# A nanobody interface on adenosylcobinamide kinase

The target is adenosylcobinamide kinase from Eubacteriales, an enzyme of vitamin B12 metabolism; the chain used here may be a single domain of it. The site combines a hydrophobic patch (I2, F15, F19, F20 and Y115) with an acidic surface (D22, D24, E40 and E42). The binder is a 122-residue nanobody. All structures and binding outcomes described here are computed, not measured.

Target sequence: MIFITGGQAQGKTEFAYSFFQDKDIAAADGRCSGYGEALEAELILHLECYVLRLMQEGTDPAVFAGELIEKNGGAVVVADEIGCGIVPADAFAREYREKDGRVCQKIAAFSDEVYRVVCGLGSRIK

Starting nanobody: QVQLVESGGGSVQPGESLRLSCQASGRDSNLVRMAWYRQAPGKQRELVARIGRLGSTKYGDSAWGRFTISRDNTRNTVYLQMTSLNVEDTAVYYCNGRTWPRSRERLAQNYWGRGTQVTVSS

Here is the predicted structure of the unmutated complex.
Amino acid sequence: MIFITGGQAQGKTEFAYSFFQDKDIAAADGRCSGYGEALEAELILHLECYVLRLMQEGTDPAVFAGELIEKNGGAVVVADEIGCGIVPADAFAREYREKDGRVCQKIAAFSDEVYRVVCGLGSRIK
Amino acid sequence: QVQLVESGGGSVQPGESLRLSCQASGRDSNLVRMAWYRQAPGKQRELVARIGRLGSTKYGDSAWGRFTISRDNTRNTVYLQMTSLNVEDTAVYYCNGRTWPRSRERLAQNYWGRGTQVTVSS
Repeated sequence: MIFITGGQAQGKTEFAYSFFQDKDIAAADGRCSGYGEALEAELILHLECYVLRLMQEGTDPAVFAGELIEKNGGAVVVADEIGCGIVPADAFAREYREKDGRVCQKIAAFSDEVYRVVCGLGSRIK
Repeated sequence: QVQLVESGGGSVQPGESLRLSCQASGRDSNLVRMAWYRQAPGKQRELVARIGRLGSTKYGDSAWGRFTISRDNTRNTVYLQMTSLNVEDTAVYYCNGRTWPRSRERLAQNYWGRGTQVTVSS
């Protein structure tokens, strides 16, 4: 697994494409794609959105992270960093930051390589 | 290394059916996805259909409602059932398979078959 993280709009998706020979990629986007699509996608976008959706449905996001590792351990995974900036006042938003952080830790620990993208530049941090 | 071998092409009349098959073999023939592409004379290669390891599918516009992709993971084989063929379906049909990316130095690899000719003529 290759895990790519960084702030919103930092060029993570374009950096992720650099692992492929063309742009005809079977992608799953956490903003709109089903959970089953992520289990066989070549590229997973917006992992943080999958975490949010799972929490809203009352499902433990760590279970989904475990399924990704087991069933799709070769995927390229992209996630926006959501743990930066002002601490949310809303209890749900604080729980989201915590659960997303734990999911990202689990994915990063499994991944062979981890990158952080800043201003379109990918730095290997694992 | 992966080798892809297509079969089942041929000449048919409009309205008839064909079934294409493609068998993957070799080291690392456990492909993350398999697909059918086609290329008509003077046109760019286009996606016909693709299928993931767990059976999720995507169809190109040209295949809508007429073609069905399927996959037998035990035989490392992908099939394309084509029905209601018309003259515009005349093309070379290519099997494609893709591996996992391993690193920045070992990108996702595309493997291509030699193609099988499908000709639809009255």

Numbering runs sequentially along each chain and follows no antibody scheme. In the starting model, the nanobody's CDR1 meets target D24 and E42, CDR2 lies along L39 and E40, and CDR3 stretches from the acidic surface across F19. Each variant is built on and compared with the reference, the best design up to that point. Substitutions are always in the nanobody.

## The CDR2 and CDR3 footprints

The first variant changes G to A at position 52, where the CDR2 glycine only grazes target E40. Predicted binding is unchanged, and glycine stays. The new methyl group rests against E40, while nanobody S56 loses a hydrogen bond to that residue. The small gain and loss may cancel.

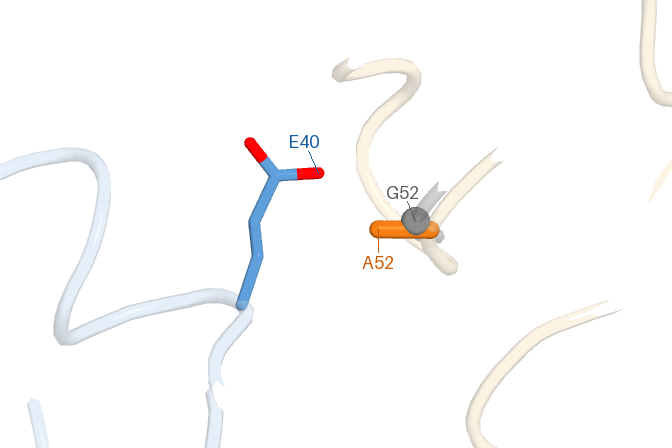
G to A at position 52 beside target E40, with the old side chain gray, the new one orange and target residues blue. In every panel, a dashed line is a polar contact in that particular model; the text goes by what most predictions agree on, which may be fewer bonds.

In CDR3, the next substitution is E to R at position 105, whose glutamate sits close to the like charge of target E113. Predicted affinity is about the same, so the reference stands. The arginine finds no lasting partner, and nanobody R50 loses contact with target A26. With no salt bridge formed, the charge here appears to matter little.

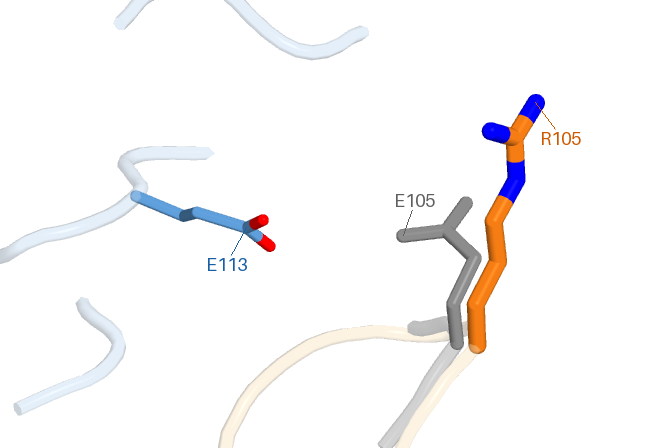
E to R at position 105, with target E113.

Four substitutions follow together: L to I at position 54, R to W at 98, L to I at 107 and Q to S at 109. In the reference, L54 lies against target L39 and E40, and R98 forms salt bridges with D22 and E42. L107 touches F19, and Q109 skims Q21. This variant is predicted to bind much more weakly and is dropped. The model cannot place it reliably on the target, so there are no new contacts to read and no way to single out a cause.

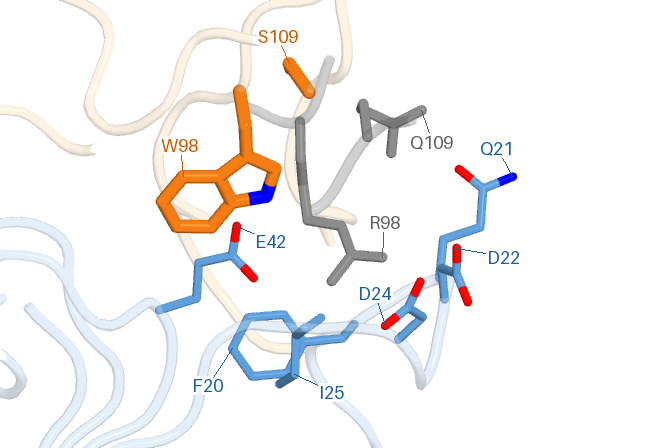
R to W at position 98 and Q to S at 109, with target F20, Q21, D22, D24, I25 and E42.

## The F19 helix and the acidic surface

The next variant pairs R to L at position 104 with L to K at 107. R104 lies across target F15, F19 and Y115, while L107 touches F19. Predicted binding is improved, and this becomes the reference.

L104 now sits against target S18, F19 and Y115. K107 runs along S18, F19 and F20 and hydrogen-bonds to the S18 backbone. Nanobody A108 gains a backbone hydrogen bond with Q21, although Y37, R50 and G55 lose contacts with target D24, A26 and E40, respectively. Leucine plausibly suits the aromatic patch better than a charged group does, while lysine offers both a hydrocarbon stem and a polar tip. Their separate contributions are unknown.

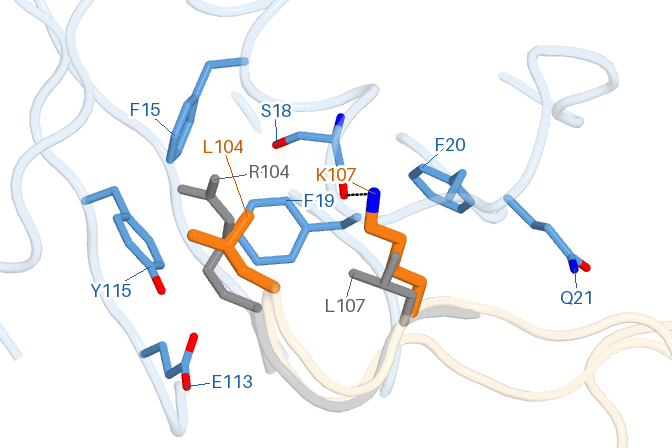
R to L at position 104 and L to K at 107, with target F15, S18, F19, F20, Q21, E113 and Y115.

Back in CDR2 comes R to D at position 53. In this reference, the arginine hydrogen-bonds to target N72 and the K71 backbone, and its own backbone bonds to E40. Predicted affinity is far lower, so arginine is retained. The aspartate holds no persistent contact, and neighboring L54 loses its backbone hydrogen bond to E40. A carboxylate near E40 is probably repelled, which could unsettle this part of the loop.

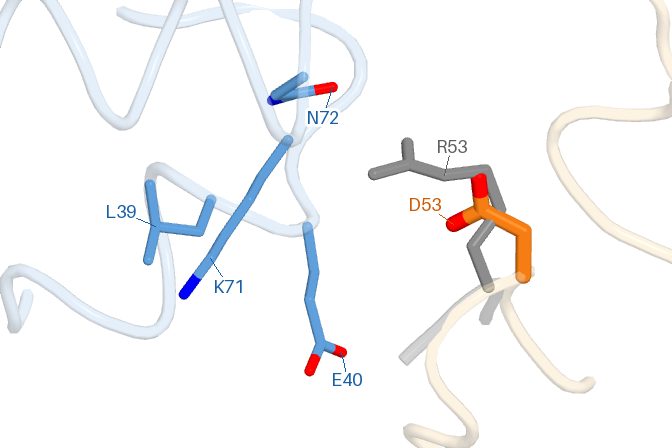
R to D at position 53, with target L39, E40, K71 and N72.

Changing K to Y at position 107 replaces the side chain that lines target S18, F19 and F20 and bonds to the S18 backbone. The variant is predicted to bind far more weakly, with no dependable binding orientation, and lysine stays. Contacts cannot explain this result. Since both leucine and lysine are accommodated here, a rigid ring may simply fit poorly, even beside aromatic residues.

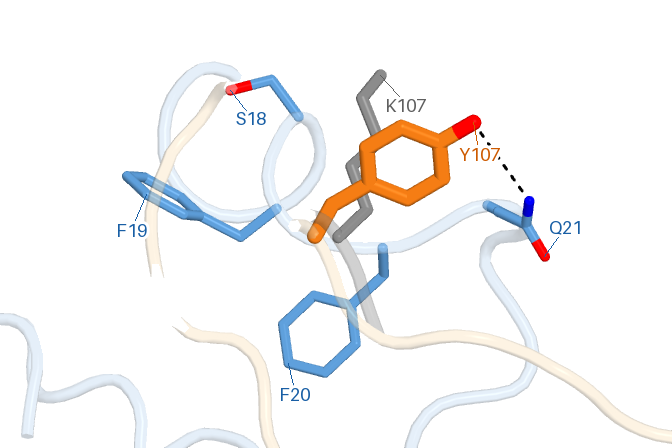
K to Y at position 107, with target S18, F19, F20 and Q21.

Next is R to L at position 98, where the arginine forms salt bridges with target D22 and E42 and hydrogen-bonds to the D24 backbone. Predicted binding is essentially unchanged, and the reference keeps R98. Leucine retains only packing against E42. Nanobody R33 and R50 also lose salt bridges with D24, and N110 loses a backbone hydrogen bond to Q21. The contact losses do not account for so even a result, but exposed salt bridges often contribute little once the cost of shedding water is paid.

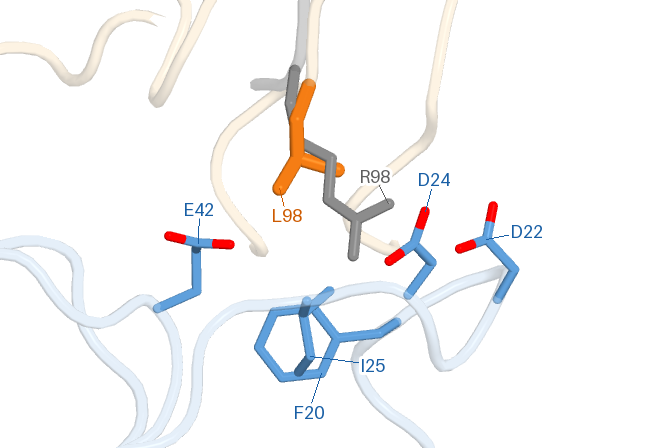
R to L at position 98, with target F20, D22, D24, I25 and E42.

## The loops at E40 and F19

The glycine that grazes target E40 is substituted again, with G to L at position 52. This variant is predicted to bind more tightly and becomes the reference.

Leucine reaches target A26 as well as E40. Nanobody G55 regains its backbone hydrogen bond to E40, S56 settles against E40, and Q109 bonds to Q21. Meanwhile, the R33–E42 and R50–D24 salt bridges disappear, as does the R53 backbone bond to E40. The likely explanation is that leucine fills a space alanine is too short to span, helping to seat CDR2.

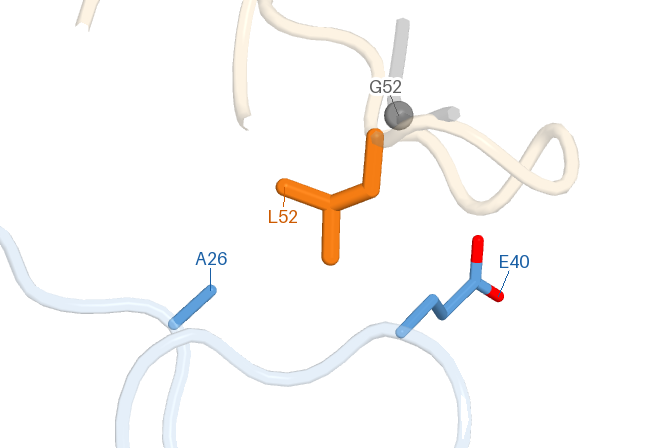
G to L at position 52, with target A26 and E40.

In CDR3, S to R at position 103 is combined with L to D at 104. S103 only brushes target I2, F19 and E113, whereas L104 now covers F15, S18, F19 and Y115. Predicted binding is sharply reduced, and neither substitution is kept. R103 scarcely reaches E113, and D104 has no stable contact. Nanobody P101 and K107 pick up target V76 and Q21, but the W100–A75, K107–S18 packing and Q109–Q21 contacts are lost. An acid on the aromatic patch is the likelier problem, though the arginine may contribute.

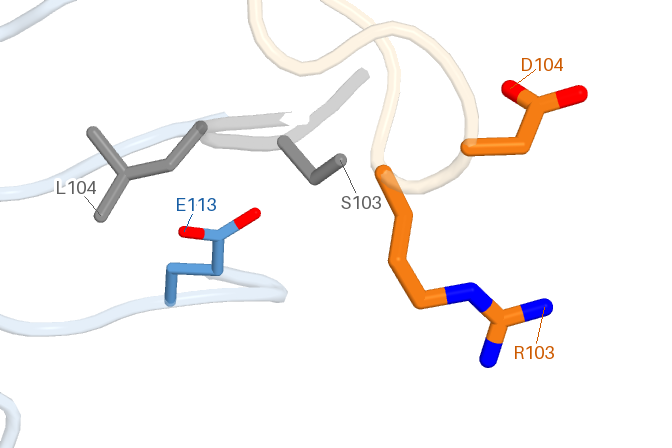
S to R at position 103 and L to D at 104 near target E113, with the old binder superimposed on the new pose.

The following variant makes L to I at both positions 52 and 54. L52 contacts target A26 and E40, while L54 rests against L39 and E40 and makes a backbone hydrogen bond to E40. Predicted affinity is much lower, so both leucines remain. I52 only skims its partners, I54 disengages, and G55 loses its backbone bond to E40, although S56 gains a hydrogen bond there. Isoleucine branches closer to the backbone than leucine, which may distort this turn at either position.

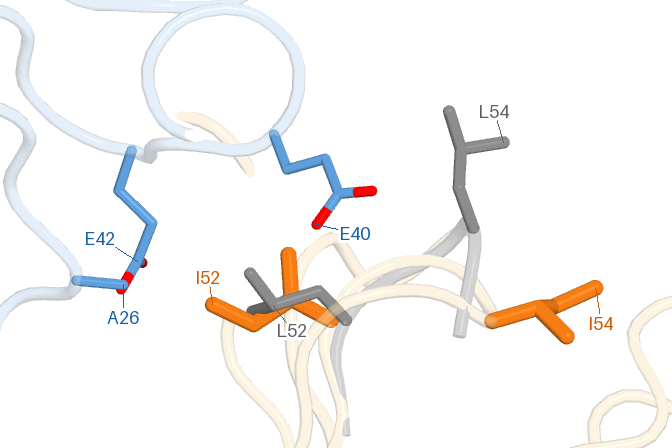
L to I at positions 52 and 54 near target A26, E40 and E42, with the old binder superimposed on the new pose.

A broader variant has L to M at position 52, S to R at 56, A to Y at 108 and N to G at 110. L52 touches target A26 and E40, and S56 lies against E40, bonding to it through the backbone. A108 touches F20 and pairs its backbone with that of F19, while N110 hydrogen-bonds to Q21 and D22. The combination is predicted to bind much more weakly and is set aside.

M52 keeps the same partners, R56 touches target E37 and forms a salt bridge with E40, and Y108 lies against F20 and Q21. Nanobody R50 and P101 also gain packing. However, the hydrogen bonds from positions 56, 107, 108 and 110 are gone, as are the L54–L39 and L104–S18 contacts. The new interactions seemingly cannot replace that network, though no single substitution can be blamed.

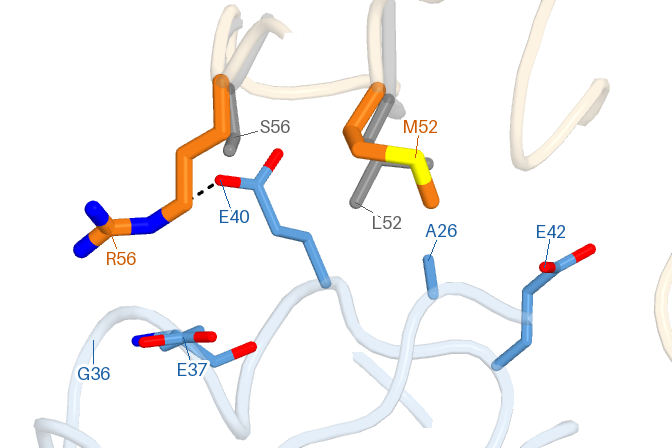
L to M at position 52 and S to R at 56, with target A26, G36, E37, E40 and E42.

## Around D24, E42 and G74

The next variant spans all the CDRs, with R to K at positions 33 and 53, W to I at 100 and Q to E at 109. R33 touches target E42 and binds D24 through a salt bridge and a hydrogen bond to its backbone. R53 by now only grazes E40. W100 covers G74 and A75, and Q109 hydrogen-bonds to Q21. Predicted affinity is higher, and all four substitutions enter the reference.

K33 keeps the bond to the D24 backbone but makes its salt bridge with E42. I100 touches just G74, while K53 and E109 sit at the fringe. Nanobody A108 regains its backbone bond with Q21, and the V32–E42, S56–E40 and P101–F20 packing contacts lapse. Smaller side chains may let the loops settle better, but the contacts neither clearly explain the gain nor show which substitution supplies it.

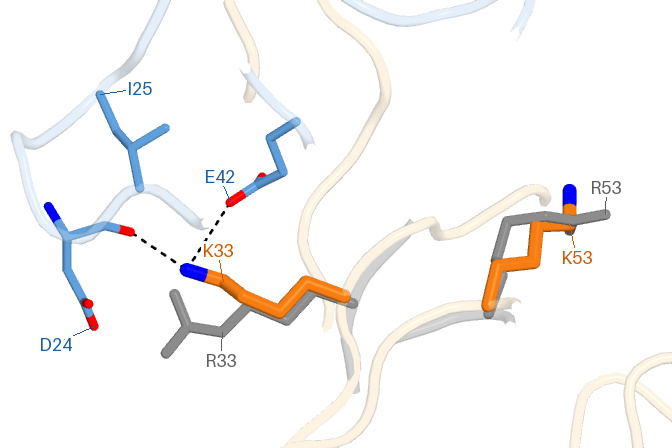
R to K at positions 33 and 53, with target D24, I25 and E42.

K to S at position 33 is then paired with K to D at 107. The first lysine links target D24 and E42, and the second lines S18, F19 and F20. Predicted binding is greatly reduced, the model finds no convincing placement, and both lysines stay. Making the binder less positive against an acidic site is a plausible cause, as is shortening either side chain.

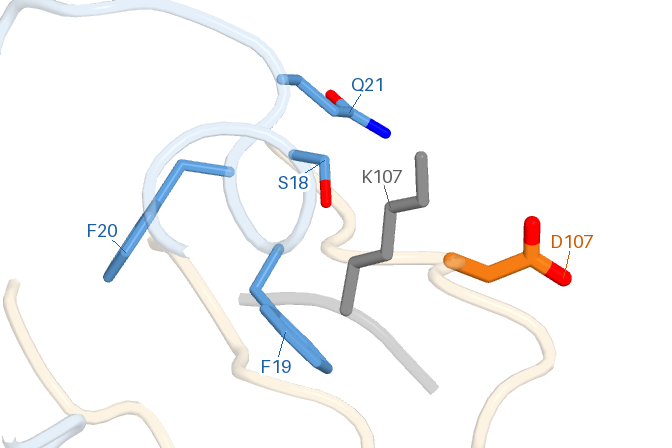
K to D at position 107, with target S18, F19, F20 and Q21.

Another pair is L to I at position 52 and I to M at 100, replacing residues that touch target A26 and E40, and G74, respectively. This variant is predicted to bind far more weakly and is not carried forward. I52 keeps both partners, M100 reaches E42, G74 and A75, and nanobody P101 regains F20. Yet K33 loses its salt bridge with E42, and L54 loses both L39 and its backbone bond to E40. The weakened hold of L54 echoes the earlier I52 variant and casts suspicion on that isoleucine, though methionine could also be disturbing E42.

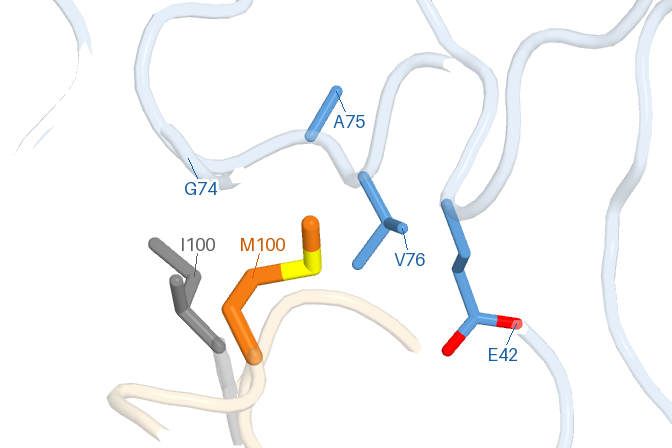
I to M at position 100, with target E42, G74, A75 and V76.

A further variant combines S to N at position 56, R to V at 98, S to D at 103 and L to P at 104. S56 bonds through its backbone to target E40, and R98 engages D22, D24 and E42. S103 lightly touches I2, F19 and E113, and L104 covers the aromatic patch. Predicted affinity is much lower, so the reference holds. No trustworthy complex emerges, leaving the cause open. Proline could reshape CDR3, and an aspartate near E113 could be repelled.

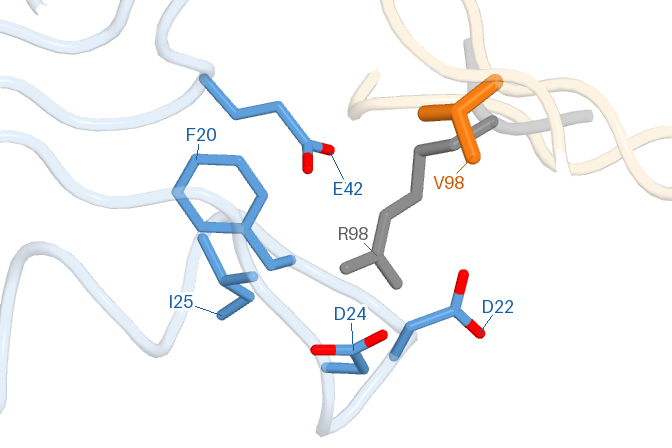
R to V at position 98, with target F20, D22, D24, I25 and E42.

## The complete interface

The best design carries K33, L52, K53, I100, L104, K107 and E109 in place of the starting residues. It is predicted to bind much more tightly than the starting nanobody, and its interface is modelled with confidence.

Final nanobody: QVQLVESGGGSVQPGESLRLSCQASGRDSNLVKMAWYRQAPGKQRELVARILKLGSTKYGDSAWGRFTISRDNTRNTVYLQMTSLNVEDTAVYYCNGRTIPRSLERKAENYWGRGTQVTVSS

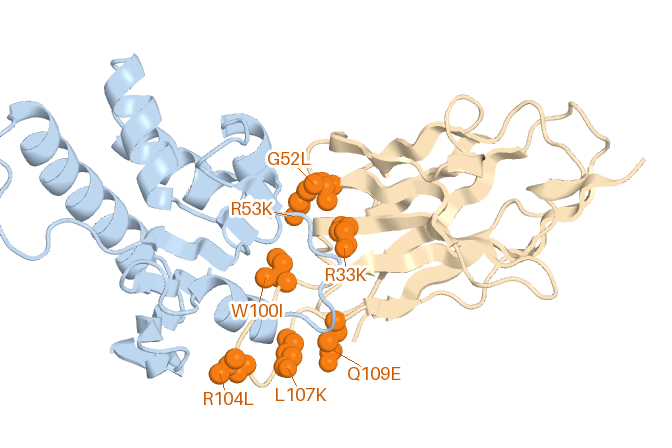
The final complex, with the target pale blue, the nanobody pale orange and side chains that differ from the start shown as orange spheres.

On the target's hydrophobic patch, the predictions favor leucine at nanobody position 104 together with lysine at 107, whose stem lines F19 and F20 while its tip bonds to the S18 backbone. P101 covers target I2, F19 and V76, and A108 and N110 hydrogen-bond along F19, Q21 and D22. At the other end, they favor leucine at 52 against target A26, with L54, G55 and S56 presenting their backbones to E40. Between these regions, K33 and R98 meet the acidic surface and I100 rests on G74, although the charge at 98 appears dispensable, and the charge at 105 seems to matter little.

The clearest things to avoid are aspartate at 53 and tyrosine at 107, each predicted to weaken binding greatly on its own. Evidence from combined substitutions also argues, less firmly, against isoleucine at 52 or 54, an acid at 104 or 107, and proline at 104. Overall, the predictions favor well-fitted aliphatic side chains and preserved backbone hydrogen bonds over added bulk or extra salt bridges.